Designing a minibinder against FabZ

The site on bacterial FabZ (3-hydroxyacyl-[acyl-carrier-protein] dehydratase) poses a problem of mixed chemistry. Its strands and loops place exposed backbone, serines and a histidine among nonpolar side chains and several lysines. A helical binder must cover this surface while compensating polar groups for the water they lose.

Target sequence: MMNNKTVIDHREIAKILPHRYPFLLIDRVVHIDLENNEIIGQKNVTSNEGFFQGHFPNAAIMPGVLVIEAMAQTGGILVYQKGHVDKIAVLLKVSLAKFRRPIYPGDVIFIHAKAIHISSKGGKMQAKALVDEKVCVEAELSFALVEKEKL

Starting binder, 94 residues: SSAEDKRTLERLVAMAKRNFKVMNKALDKLKRKGNKKDYKEIEDLREQLDKVYDQLREAQEVLAATGKLTVDPKESYRKIEKIAKKVKKIIARN

A model of the two together, with the target as the first chain:
Amino acid sequence: MMNNKTVIDHREIAKILPHRYPFLLIDRVVHIDLENNEIIGQKNVTSNEGFFQGHFPNAAIMPGVLVIEAMAQTGGILVYQKGHVDKIAVLLKVSLAKFRRPIYPGDVIFIHAKAIHISSKGGKMQAKALVDEKVCVEAELSFALVEKEKL
Amino acid sequence: SSAEDKRTLERLVAMAKRNFKVMNKALDKLKRKGNKKDYKEIEDLREQLDKVYDQLREAQEVLAATGKLTVDPKESYRKIEKIAKKVKKIIARN
């Protein structure tokens, strides 16, 4: 199965993305296809994550907006691998977002992302988050690429 | 019918996606050649296509929810075709 092979590990991700604990969500990349602008990131969801303390005290459910954030981080890795290494992707628009199934502690999320278009100015990505091969969240994300020194 | 409208919107979205693929490849080539002027021109055309794409995707959602078609498919087709023609000219001169 494709999801059992690490293509980009967490150490490499930390060199690619500026995010750090507790906001860095992507654990590893298990697939990347630069010709077709496709990437699959993996997020293991554990009971120890700080957001479960407040969401919700009697019913642990991963916030849907954090799944969108994980999609954005996965897309950011693809953007870097496409050669935009001096840029940071800034989210401009989340559209067509659908939250179909809840995600719980113990779940493993596979985030399938495909960049519809990408250039030095930014791009647009379609993403789906799957648990047990079922779509839990899907959305389209538009982003701008800005110079790291401007942040 | 709603079924016909659904198929028409799917075809237009696929058309836009094919043109984004063409643009992605053109941008990669133009970057390697250092042709900044044509690179910028493709980026501007991509922004135009992105607006048409967003209108089509929104129309798909409204059609699914209400049964109403909120775009003119012939106008959408004409806009994509015009953009595609301009992209072809840029590619041909490079």

All structures and binding effects here are predicted by computation, and none is measured. Each variant is made from the template, meaning the best design so far, and compared with it. Residues belong to the binder unless marked as the target's.

1. K17H/F20A/K21D is predicted to weaken binding. On helix 1, H17 trades a hydrogen bond to target Q126 for packing against target I116, and A20 no longer reaches target H117. D21 turns a like-charge approach to target K114 into a salt bridge, which apparently cannot offset the losses.

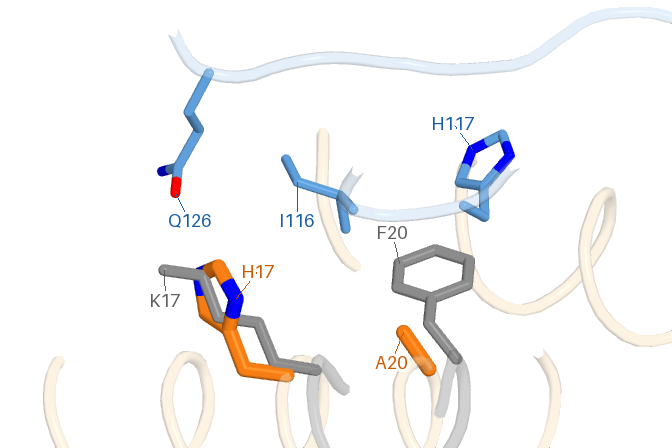
F20A and K17H with target I116, H117 and Q126; old side chains are gray, new ones orange and target residues blue. Dashes in these pictures mark polar contacts in a single prediction; a bond that most other predictions lack is treated as absent in the text.

2. With K17R/K21E/E43L, predicted affinity decreases sharply. The model finds no reliable placement for this variant. In the template, E43 on helix 2 hydrogen-bonds to target S119 and S120 and the backbone of target S120 and K121. Leucine cannot do this, though the helix 1 mutations may also contribute.

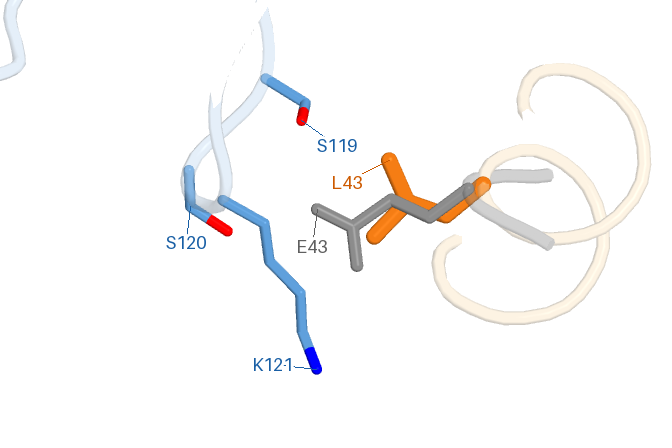
E43L with target S119, S120 and K121.

3. E43Q/D54L is much less likely to bind, by the model, and its position on the target is uncertain. Both mutations remove negative charge from helix 2. Q43 keeps glutamate's shape but is a weaker hydrogen-bond acceptor, while L54 cannot reproduce aspartate's salt bridges to target K93 and K124.

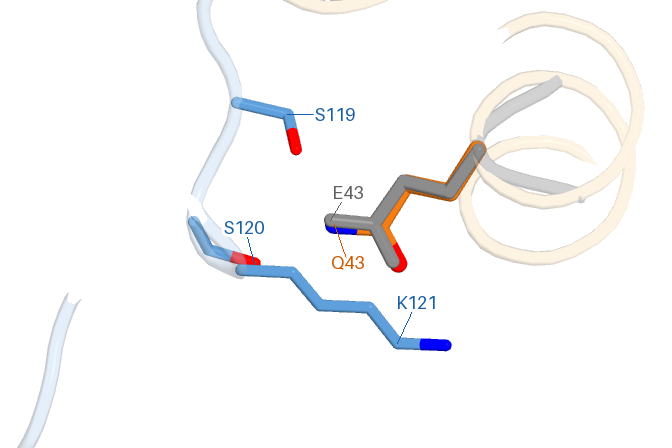
E43Q, superimposed on the template's pose, with target S119, S120 and K121.

4. K31A is predicted to be helpful and becomes the template. K31 on helix 1 only grazes target G83 and H84, and alanine makes no lasting contact. Removing a positive charge near a lysine-rich surface may help, but the contacts offer no direct explanation.

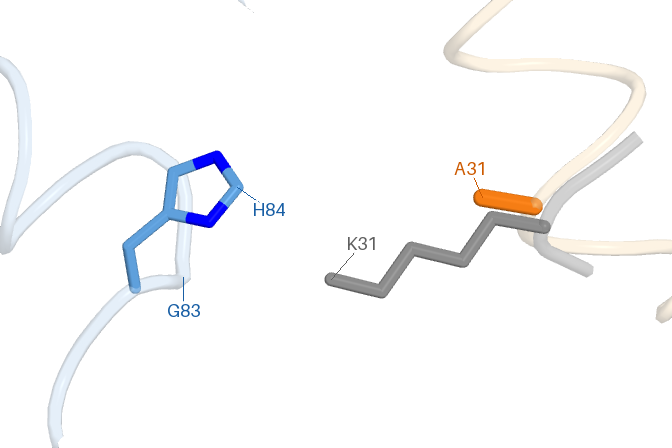
K31A with target G83 and H84.

5. For D28E/D50Q, the predicted effect is strongly negative, and no dependable complex emerges. In the template, D28 on helix 1 pairs with target K82, while D50 on helix 2 hydrogen-bonds to target H117 and pairs with target K124. Both replacements are longer and Q50 is neutral, so either fit or charge could be responsible.

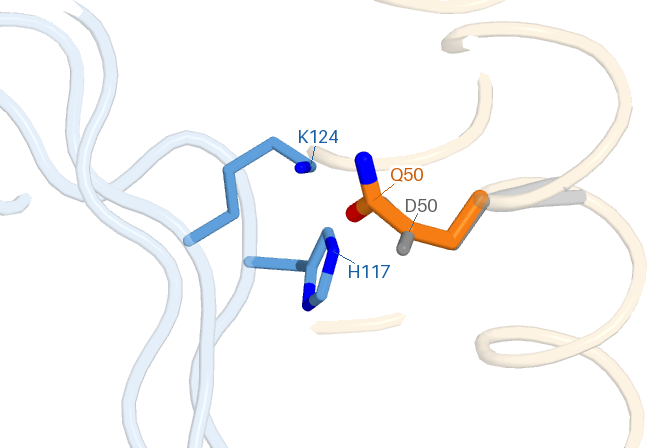
D50Q, superimposed on the template's pose, with target H117 and K124.

6. N24E/E43K is predicted to be very harmful. On helix 1, N24 hydrogen-bonds to the backbone of target I116 and I118, as suits an amide that both donates and accepts. E24 engages target N37 and K82 instead. K43 loses glutamate's hold on target S119 to K121, and Y39 loses its bond to the target S120 backbone.

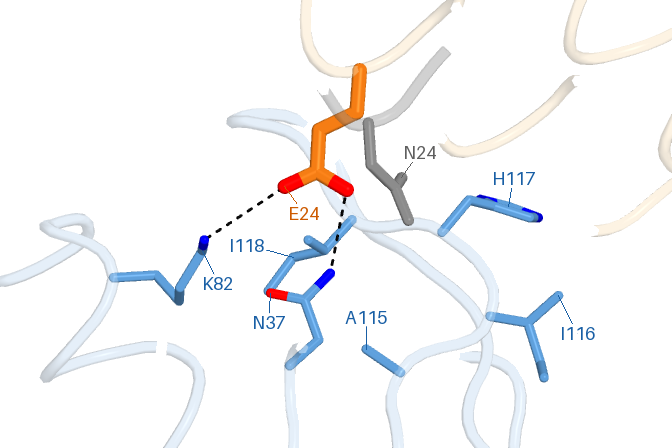
N24E with target N37, K82 and A115 to I118.

7. D50L/E61V is predicted to weaken binding greatly, leaving no trustworthy pose. Leucine cannot supply D50's polar contacts with target H117 and K124. Farther along helix 2, E61 rests against target L96 and forms a salt bridge with target K98, which valine cannot make.

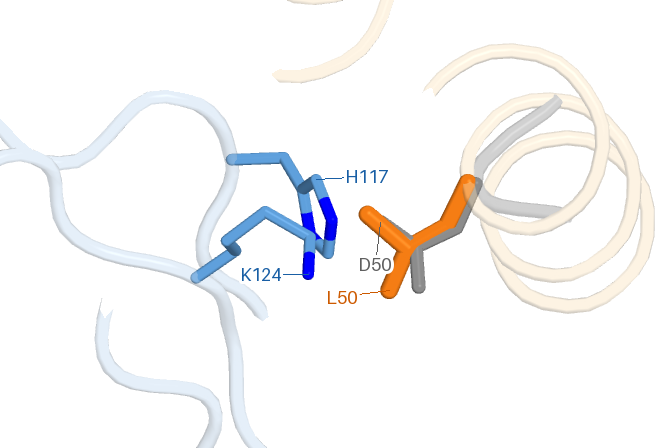
D50L, superimposed on the template's pose, with target H117 and K124.

8. With M23I/A65E, predicted affinity increases, and both mutations are carried forward. Neither position 23 on helix 1 nor 65 on helix 2 contacts the target consistently, before or after. N24 gains packing against target H117, and R46 gains it against target S119 as Y39 loses it. The benefit may be indirect, and its cause is unclear.

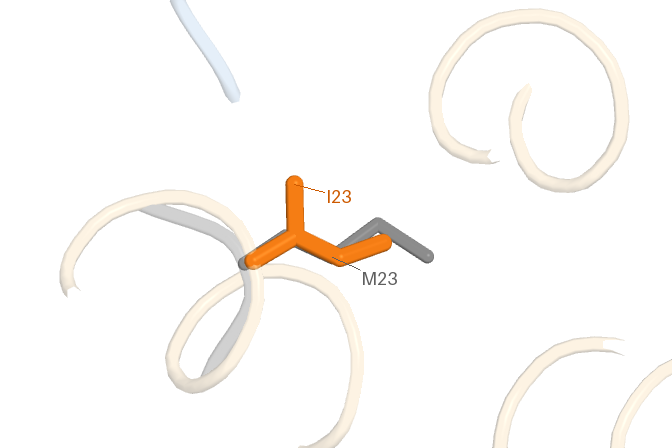
M23I, with no target residue near enough to draw.

9. N24E/R46L/D54L has a strongly negative predicted effect. E24 again exchanges backbone bonds for a hydrogen bond to target N37. On helix 2, L46 still lies against target H117 but lacks arginine's hydrogen bonds, and L54 gives up the salt bridges to target K93 and K124. D28 also loses its pairing with target K82.

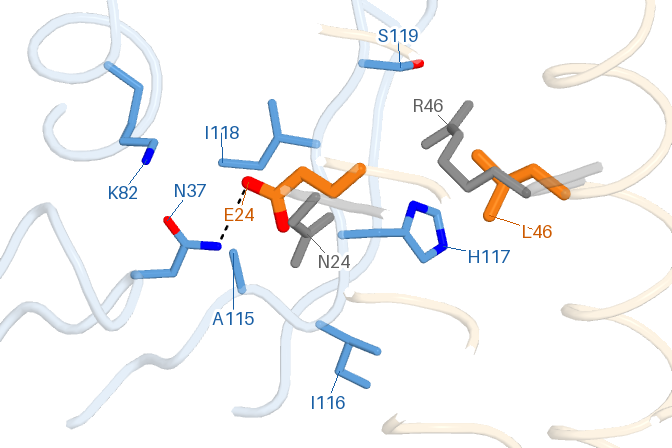
N24E and R46L with target N37, K82 and A115 to S119.

10. K17L/R46V/Q60E is predicted to strengthen binding greatly and becomes the template. L17 replaces a hydrogen bond to target Q126 with nonpolar contact against target I116. V46 stays against target H117 without arginine's bonds to target H117, S119 and G122, while position 60 makes no stable contact either way. Nonpolar packing and reduced positive charge are plausible causes, but no single mutation can take the credit. Arginine's bonds appear dispensable, which points toward N24E or D54L as the trouble in variant 9.

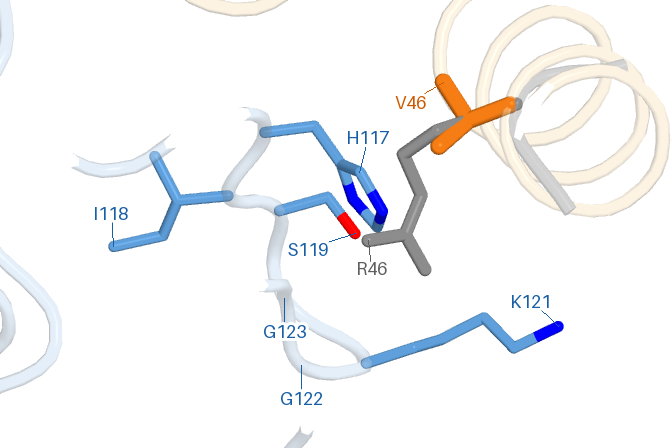
R46V with target H117 to S119 and K121 to G123.

11. F20S/E43Y/D54S is far less likely to bind, by the model. S20 loses contact with target H117. Y43 lies against target S119 and K121 without glutamate's hydrogen bonds, and S54 offers a hydrogen bond to target K124 in place of salt bridges. All still touch the target, suggesting that contact alone is not enough.

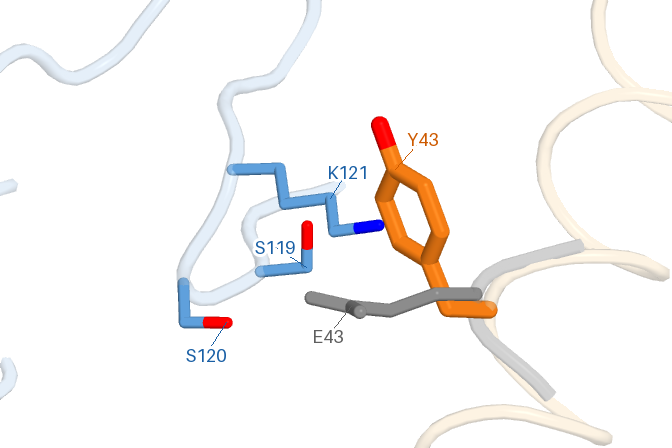
E43Y with target S119, S120 and K121.

12. With F20A/Y39V, predicted affinity decreases steeply. A20 keeps target I116 but loses target H117. On helix 2, V39 gives up tyrosine's packing against target S119 and S120 and its backbone bond there, and E43 loses part of its network. The aromatic side chains probably supply reach that the smaller ones lack.

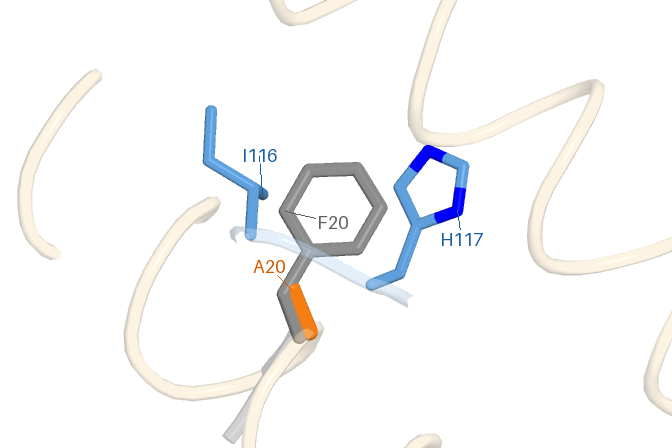
F20A with target I116 and H117.

13. The predicted effect of E47R/D50A/Y53S is strongly negative. On helix 2, R47 puts a positive charge beside target K121, formerly a salt-bridge partner, and A50 only brushes target H117. S53 loses tyrosine's packing against target I116, K124 and E140, along with its hydrogen bonds to target Q126 and E140. Any of these changes could be costly.

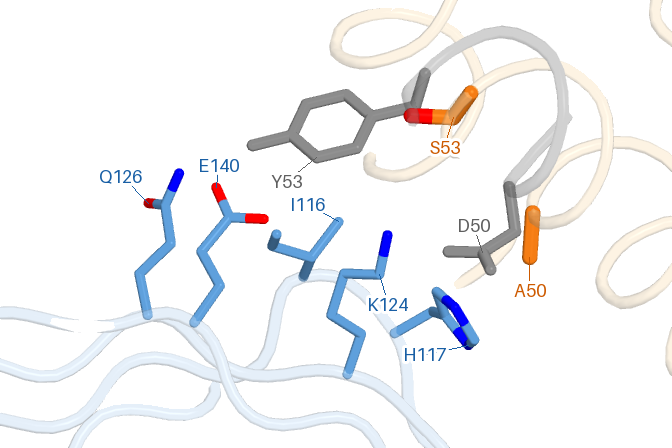
Y53S and D50A with target I116, H117, K124, Q126 and E140.

14. L27H is predicted to be harmful. Both side chains sit against target S119 from helix 1, but with histidine, N24 and Y39 lose their bonds to the backbone of target I118 and S120, respectively. The polar ring seems to disturb its neighbors.

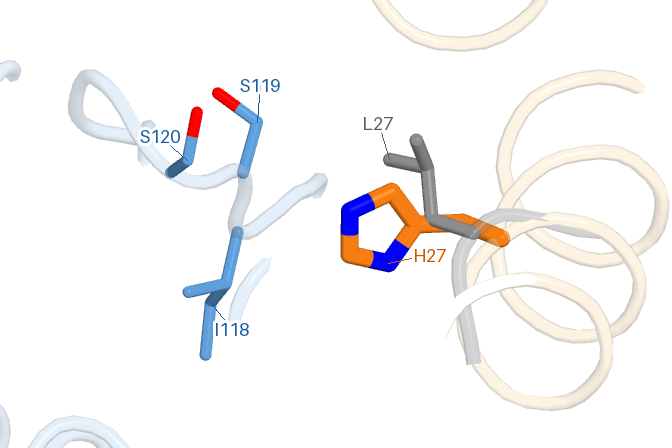
L27H with target I118, S119 and S120.

15. N24S/D50S is predicted to weaken binding. S24 bonds to target N37 instead of the strand backbone. S50 hydrogen-bonds to target K124 but loses the salt bridge and all contact with target H117. Serine preserves polarity, yet apparently lacks the reach or charge of the originals.

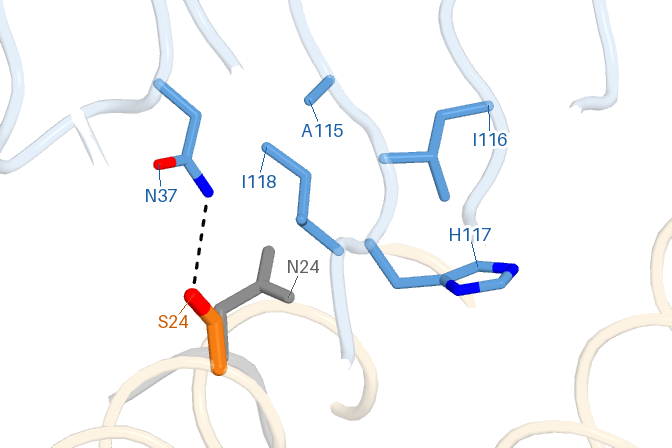
N24S with target N37 and A115 to I118.

16. For K21Y/V46T/D50W, predicted affinity decreases greatly, and the model cannot settle on a pose. Y21 removes a positive charge near target K114, T46 adds a hydroxyl where valine meets target H117, and W50 replaces the acidic partner of target K124 with a bulky ring. That last mutation is a plausible cause, though it is not tested alone.

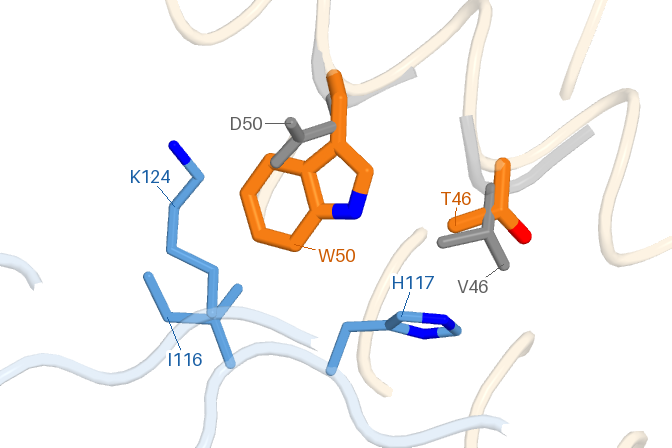
D50W and V46T with target I116, H117 and K124.

The best design is variant 10, which carries K17L/M23I/K31A/R46V/Q60E/A65E relative to the start. It is predicted to bind far better than the starting binder, with a confidently modelled interface.

Final sequence: SSAEDKRTLERLVAMALRNFKVINKALDKLARKGNKKDYKEIEDLVEQLDKVYDQLREAEEVLAETGKLTVDPKESYRKIEKIAKKVKKIIARN

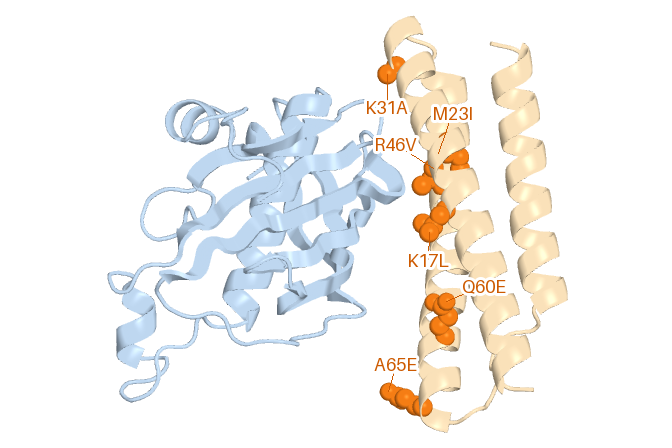
The final complex, with the target pale blue, the binder pale orange and side chains that differ from the start as orange spheres.

The predictions favor a binder that covers target I116 and H117 with nonpolar and aromatic side chains (L17, F20, V46 and Y53), with leucine at 27 beside target S119. They also favor specific hydrogen bonds to the target backbone, from an amide at 24, a tyrosine at 39 and a glutamate at 43. Acids meet the target's lysines: D28 pairs with target K82, E47 with target K121, D50 with target K124, and D54 with target K93 and K124. R57, never varied, pairs with target E140.

The predictions disfavor replacing N24, E43, D50 or D54, shrinking the interface aromatics, or placing histidine at 27, although most of this evidence comes from combined mutations. Every accepted step makes the binder's net charge more negative, but so do some rejected ones. The favored approach is to shed positive charge while keeping the backbone hydrogen bonds and aromatic packing intact.